# Reading a minibinder interface with Ribonuclease H

The target, Ribonuclease H: MSDSVEIYTDGACKGNPGPGGWGVLMVFKGVEKELWGGERETTNNRMELMAAIEGLKALKRECEVVLTTDSQYVMKGINEWMVNWKKRGWKTAAKEPVKNADLWMALDEQVNRHKVTWKWVRGHIGHPGNERADQLANRGVDEVRAQR

The starting design, a helical minibinder of 74 residues: SKLEEAKREGKKLALKYVKEQLKKGIPPSLDEFLIKLGRLIFANFDEDLDMNDIKDVMEYGKKMFYRFVKELKQ

The site lies around the target's strand residues M26 to F28 and V31 to K33, joined by a turn at K29 and G30. Nearby are M1, D3 and V5 at the target's N terminus and the stretch from A58 to C63.

All structures and binding changes here come from a computational model that assesses predicted interfaces, and none is measured. Each variant is made from the best design so far, the incumbent, and compared with it.

## The start of helix 3 and the adjoining loop

With M to H at position 51, in helix 3, the binder is expected to bind less tightly. A flexible hydrophobic side chain gives way to a polar ring, but neither the starting design nor the variant is placed reliably on the target, so contacts cannot explain the result.

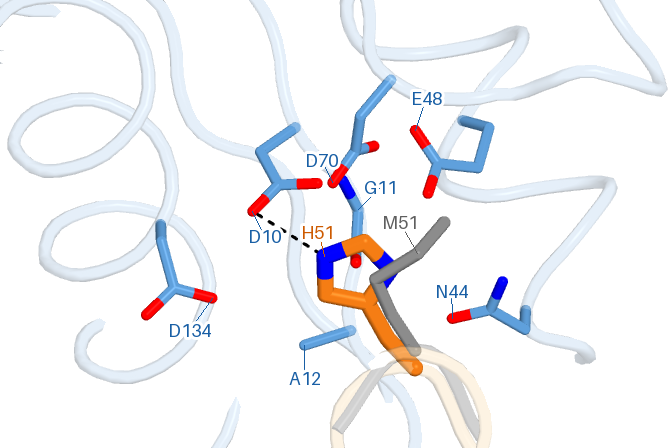
M to H at position 51, with the old binder laid onto the new pose, the old side chain in gray, the new in orange, and target residues including D10, E48 and D70 in blue. The close-ups each come from a single predicted structure, whose polar contacts are dashed; the text counts only contacts that most of the models share.

For D to W at position 50 together with I to W at position 54, the predicted outcome is a loss of affinity. Bulky rings enter both the loop and helix 3. The pose remains uncertain, and their effects cannot be separated.

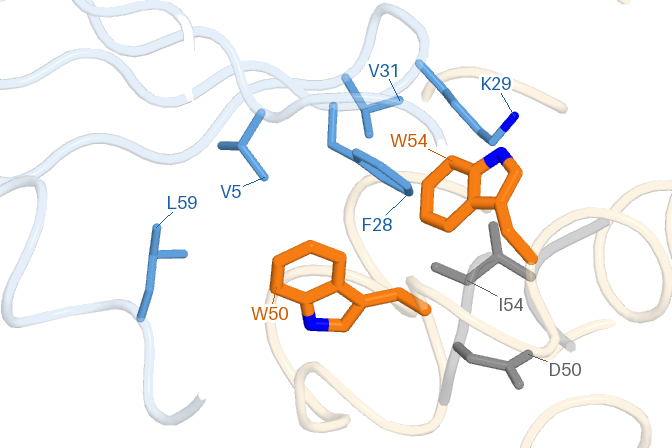
D to W at position 50 and I to W at position 54, with target F28, K29 and V31 and the old binder laid onto the new pose.

Relative to the incumbent, N to Y at position 52 makes a poorer predicted binder. A small amide becomes a large aromatic group, again with no dependable pose to interpret.

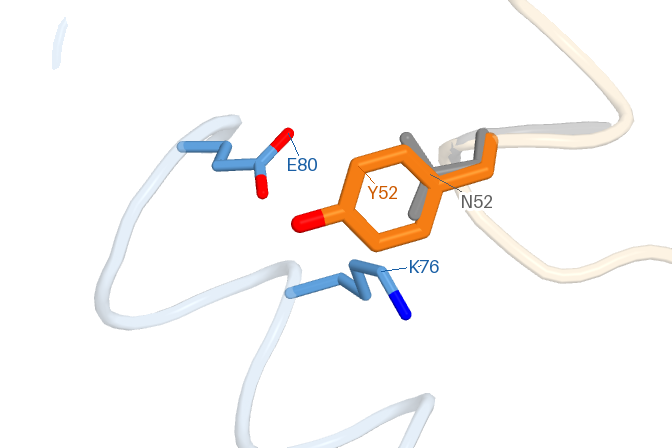
N to Y at position 52, with target K76 and E80 and the old binder superimposed on the new pose.

For I to Y at position 54, the model reports impaired binding. Tyrosine is larger and more polar than isoleucine, but where it would meet the target is unclear.

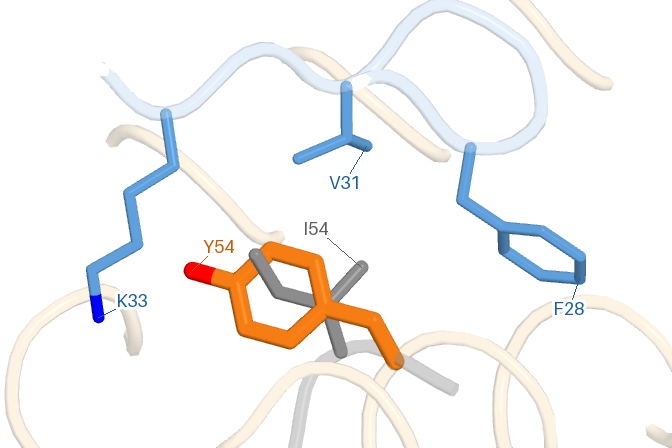
I to Y at position 54, with target F28, V31 and K33.

Carrying M to V at position 51 and K to W at position 55, the binder is predicted to attach less firmly. One side chain shortens while the other trades its charge for a large ring. The docking is unresolved and neither can be blamed alone, so the starting design simply remains the incumbent.

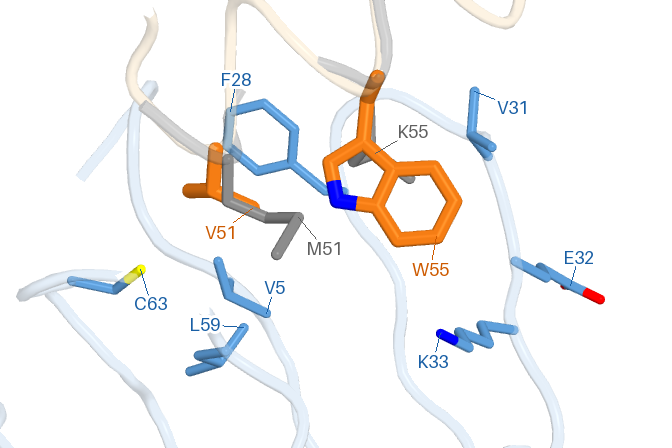
M to V at position 51 and K to W at position 55, with target V5, F28 and L59 and the old binder laid onto the new pose.

## Along the face of helix 3

With M to F at position 58, the binder is expected to bind far more tightly. A well-defined pose now appears, in which binder F58 rests against target F28, K29 and V31. A rigid, nonpolar ring plausibly suits this patch, which offers another ring, a valine and the hydrocarbon stem of a lysine. This variant becomes the incumbent.

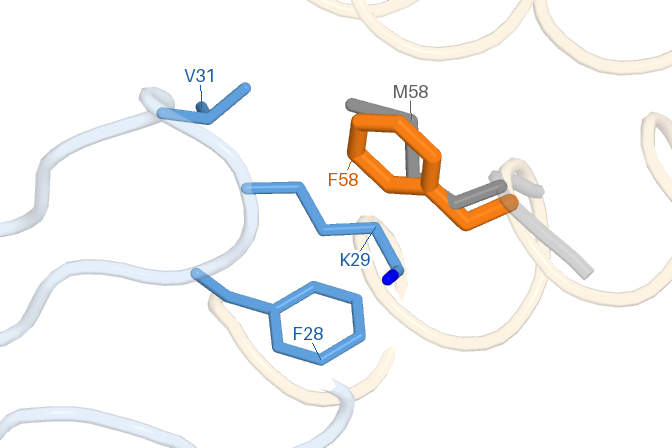
M to F at position 58, with target F28, K29 and V31.

For N to W at position 52, the prediction is a large loss of affinity. In the incumbent, N52 hydrogen-bonds to the backbone of target A58 and K60 and lies against target L59 and K60. The variant has no reliable pose. A compact amide can both donate and accept hydrogen bonds close to a backbone, an arrangement that tryptophan, like tyrosine earlier, probably cannot reproduce.

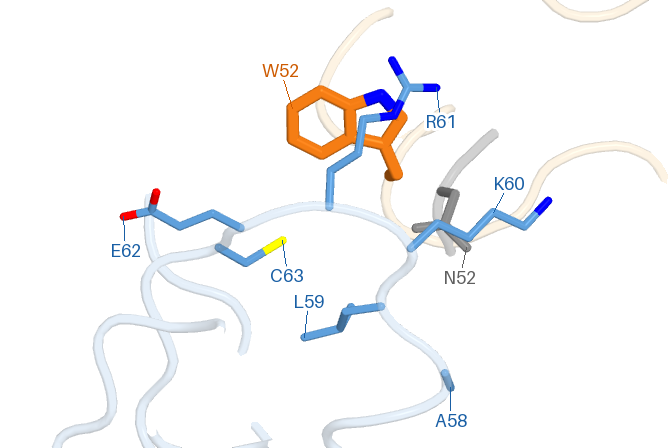
N to W at position 52, with target residues A58 through C63.

Compared with the incumbent, I to K at position 54 yields a far poorer binder in the model. Binder I54 contacts target V31 and K33, whereas the lysine variant cannot be placed with confidence. A positive charge is likely unwelcome between a hydrophobic side chain and another lysine.

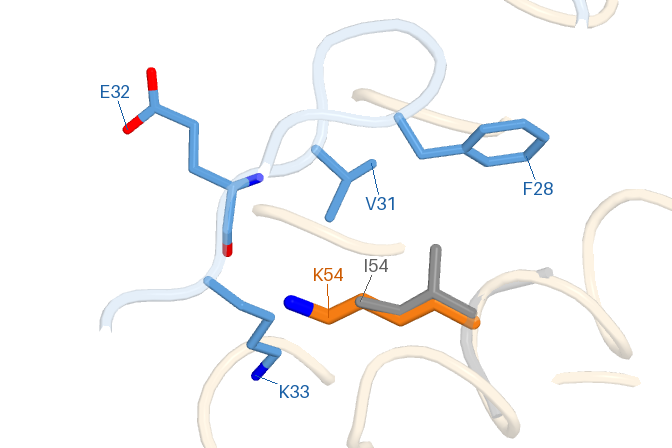
I to K at position 54, with target F28, V31, E32 and K33 and the variant laid onto the earlier design's pose.

The model's verdict on D to Y at position 56 is severely impaired binding. Binder D56 forms a salt bridge with target R61. Neutral tyrosine cannot replace it, and the pose becomes uncertain, suggesting that the charge pair helps locate helix 3.

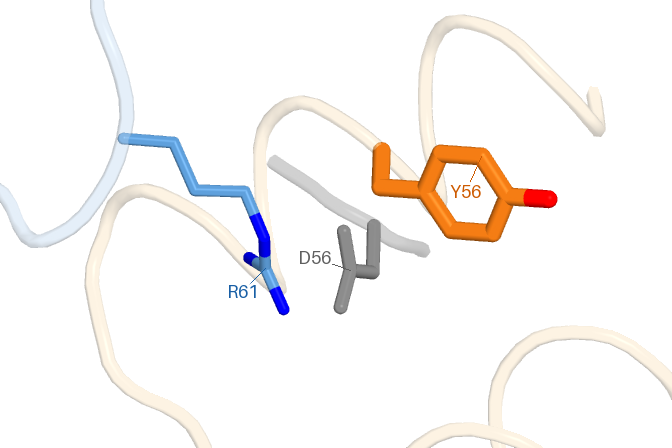
D to Y at position 56, with target R61.

Carrying I to V at position 54 and K to L at position 55, the binder is predicted to attach more firmly. Binder V54 keeps the contact with target V31 but gives up K33. Binder L55, like the lysine before it, meets target V5 and F28, and it exchanges target C63 for R61. Binder E59 also gains a salt bridge with that arginine.

Leucine may fit the nonpolar surface better while removing a positive charge near target R61, although neither substitution is tested alone. Both pass into the new incumbent.

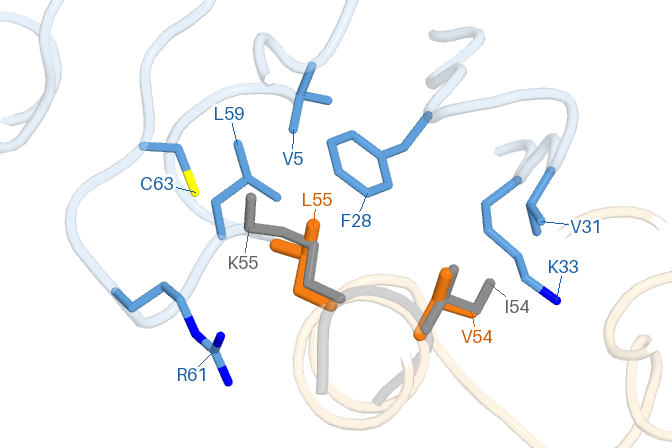
I to V at position 54 and K to L at position 55, with target V5, F28, V31 and R61.

With F to W at position 58, the binder is expected to bind much less tightly. The larger ring still meets target F28 and K29 but loses V31. Binder L55 and E59 both lose hold of target R61, and E59 now sits near the like charge of target D3. The extra bulk may shift the helix, showing how one substitution can disturb contacts beyond its own.

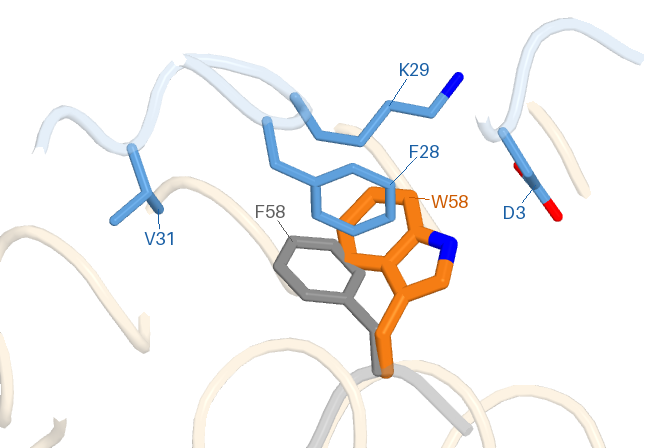
F to W at position 58, with target D3, F28, K29 and V31.

For M to L at position 51, the predicted outcome is a steep drop in affinity. Binder M51 nestles among target M26, V27, F28, K33 and L59, and leucine no longer reaches V27 or F28. Both side chains are hydrophobic, so shape is the likely difference: unbranched methionine can extend where leucine cannot.

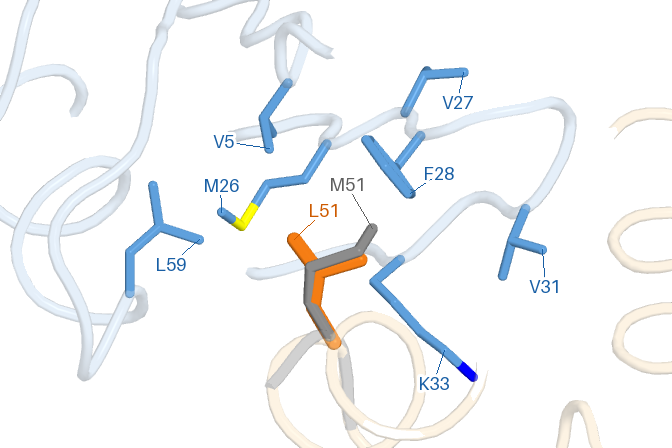
M to L at position 51, with target M26, V27, F28, K33 and L59.

## Around the target's turn

Relative to the incumbent, L to E at position 34, in helix 2, makes a far better predicted binder. Leucine only leans on target K29, while glutamate keeps that contact and adds a salt bridge. Binder D31 also gains a hydrogen bond to the backbone of target M1. These gains appear to outweigh placing a negative charge near target D3, and E34 is carried forward.

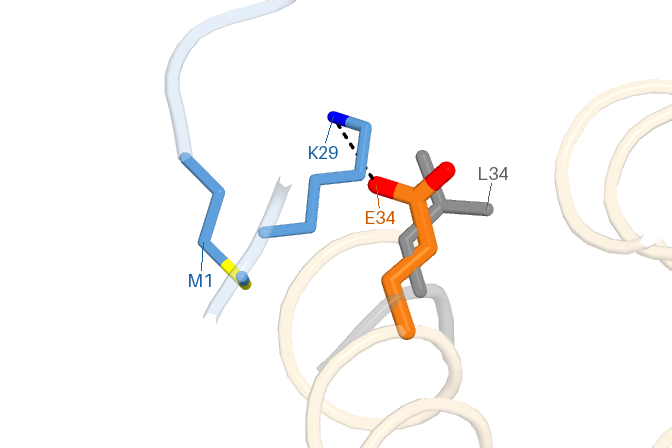
L to E at position 34, with target M1 and K29.

For E to M at position 34, the model reports greatly impaired binding. Methionine still lies against target K29 and removes the repulsion with target D3, but the salt bridge is gone. Leucine and methionine both trail glutamate, which points to charge pairing as the valuable feature here.

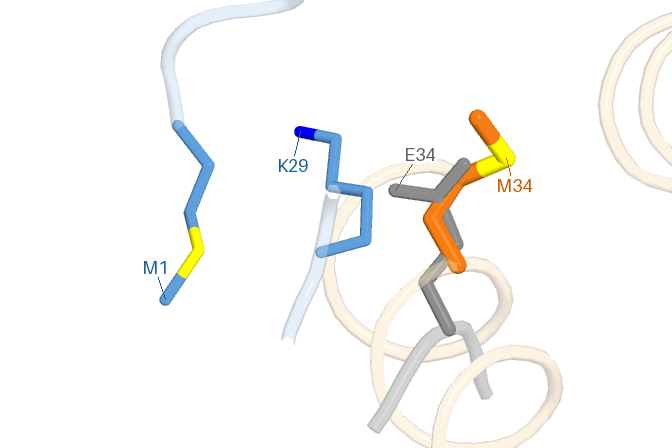
E to M at position 34, with target M1 and K29.

Carrying F to T at position 42, also in helix 2, the binder is predicted to hold the target more firmly. The phenylalanine has no consistent contact, and threonine only grazes target G30 and V31. Binder D31 additionally settles against target M1. Removing bulk may let the helix seat better, though such small contact changes do not fully explain the gain. T42 joins the incumbent.

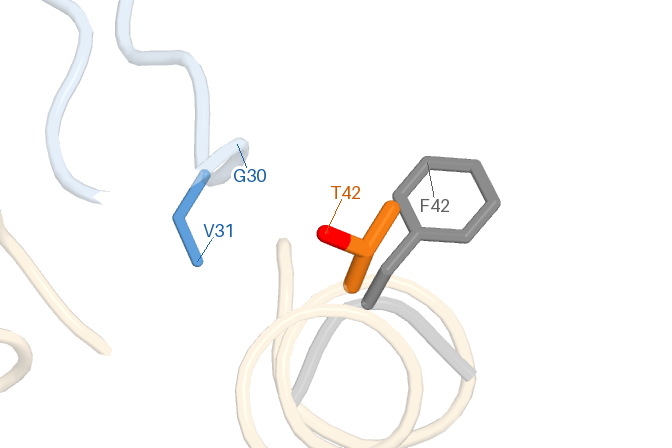
F to T at position 42, with target G30 and V31.

With T to V at position 42 and F to W at position 58, the binder is expected to bind less tightly. Binder V42 makes fuller contact with target V31, and W58 retains the phenylalanine's partners, target F28, K29 and V31. Binder K62 gains a salt bridge to target D3, while binder D31 loses its packing against target M1.

The contacts give no clear explanation. The loss agrees with the earlier tryptophan result at position 58, but the contribution of V42 is unknown.

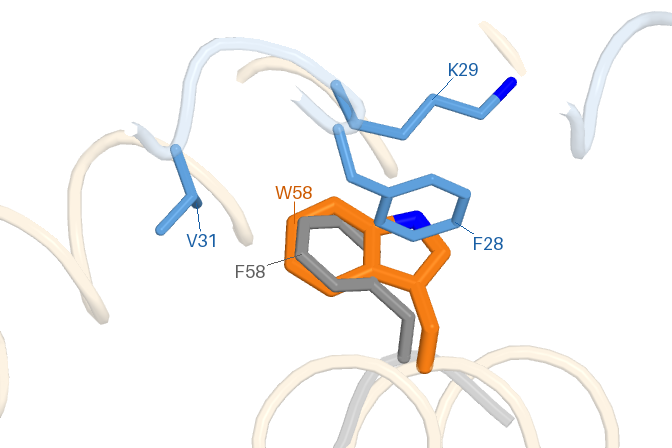
F to W at position 58, with target F28, K29 and V31.

## Beside the target's V31 to K33 strand

For D to L at position 46, the predicted outcome is essentially no change in affinity. This loop residue loses its salt bridge with target K33 but keeps a hydrogen bond to it through the binder's backbone. That salt bridge seems to add little, perhaps because water competes for the charges. The incumbent keeps D46.

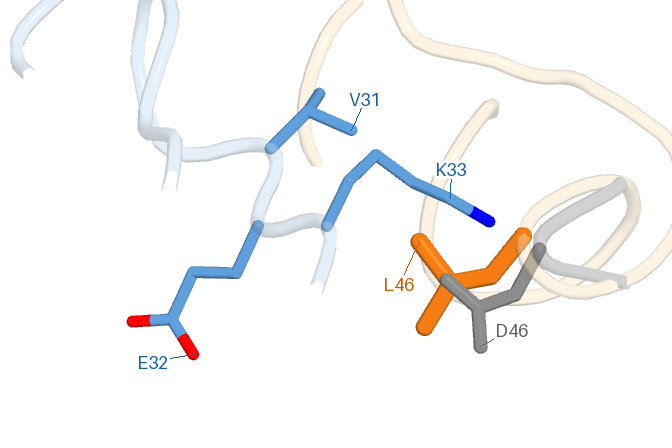
D to L at position 46, with target V31, E32 and K33.

Set against the incumbent, G to A at position 38 gives a roughly equivalent binder in the model. Either residue in this helix 2 position just brushes target K29 and V31, although with alanine, binder I35 loses contact with target M1. The added methyl group appears tolerated without benefit, and G38 stays.

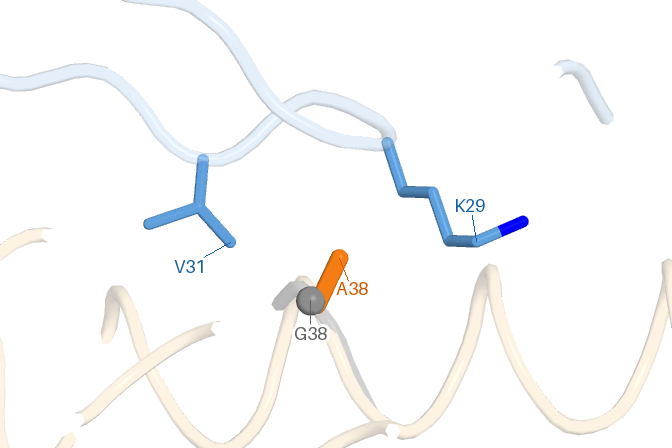
G to A at position 38, with target K29 and V31.

## The interface as a whole

The best design overall carries E34, T42, V54, L55 and F58. It has a confidently modelled interface and is predicted to bind far better than the starting design.

Its sequence is: SKLEEAKREGKKLALKYVKEQLKKGIPPSLDEFEIKLGRLITANFDEDLDMNDVLDVFEYGKKMFYRFVKELKQ

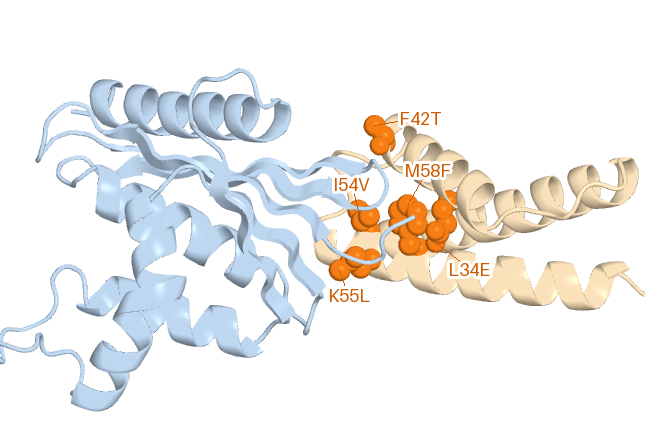
The final complex, with the target in pale blue, the binder in pale orange and the side chains that differ from the start as orange spheres.

Against this target, the predictions favor a closely fitted hydrophobic face on helix 3. Position 58 prefers phenylalanine against target F28, K29 and V31, and position 51 prefers methionine reaching between the target's strands and L59. Valine at 54 and leucine at 55, supported only as a pair, complete that face.

Around it, the predictions favor specific polar partners: glutamate at 34 for target K29, asparagine at 52 for the backbone of target A58 and K60, and aspartate at 56 for target R61, which binder E59 also engages. At the margin, threonine is preferred to phenylalanine at 42, while 38 tolerates alanine and 46 tolerates leucine.

The choices to avoid, by these predictions, are large aromatic rings at 52 or 56, lysine or tyrosine at 54, a nonpolar side chain at 34, and even seemingly mild changes to the hydrophobic face, such as leucine at 51 or tryptophan at 58.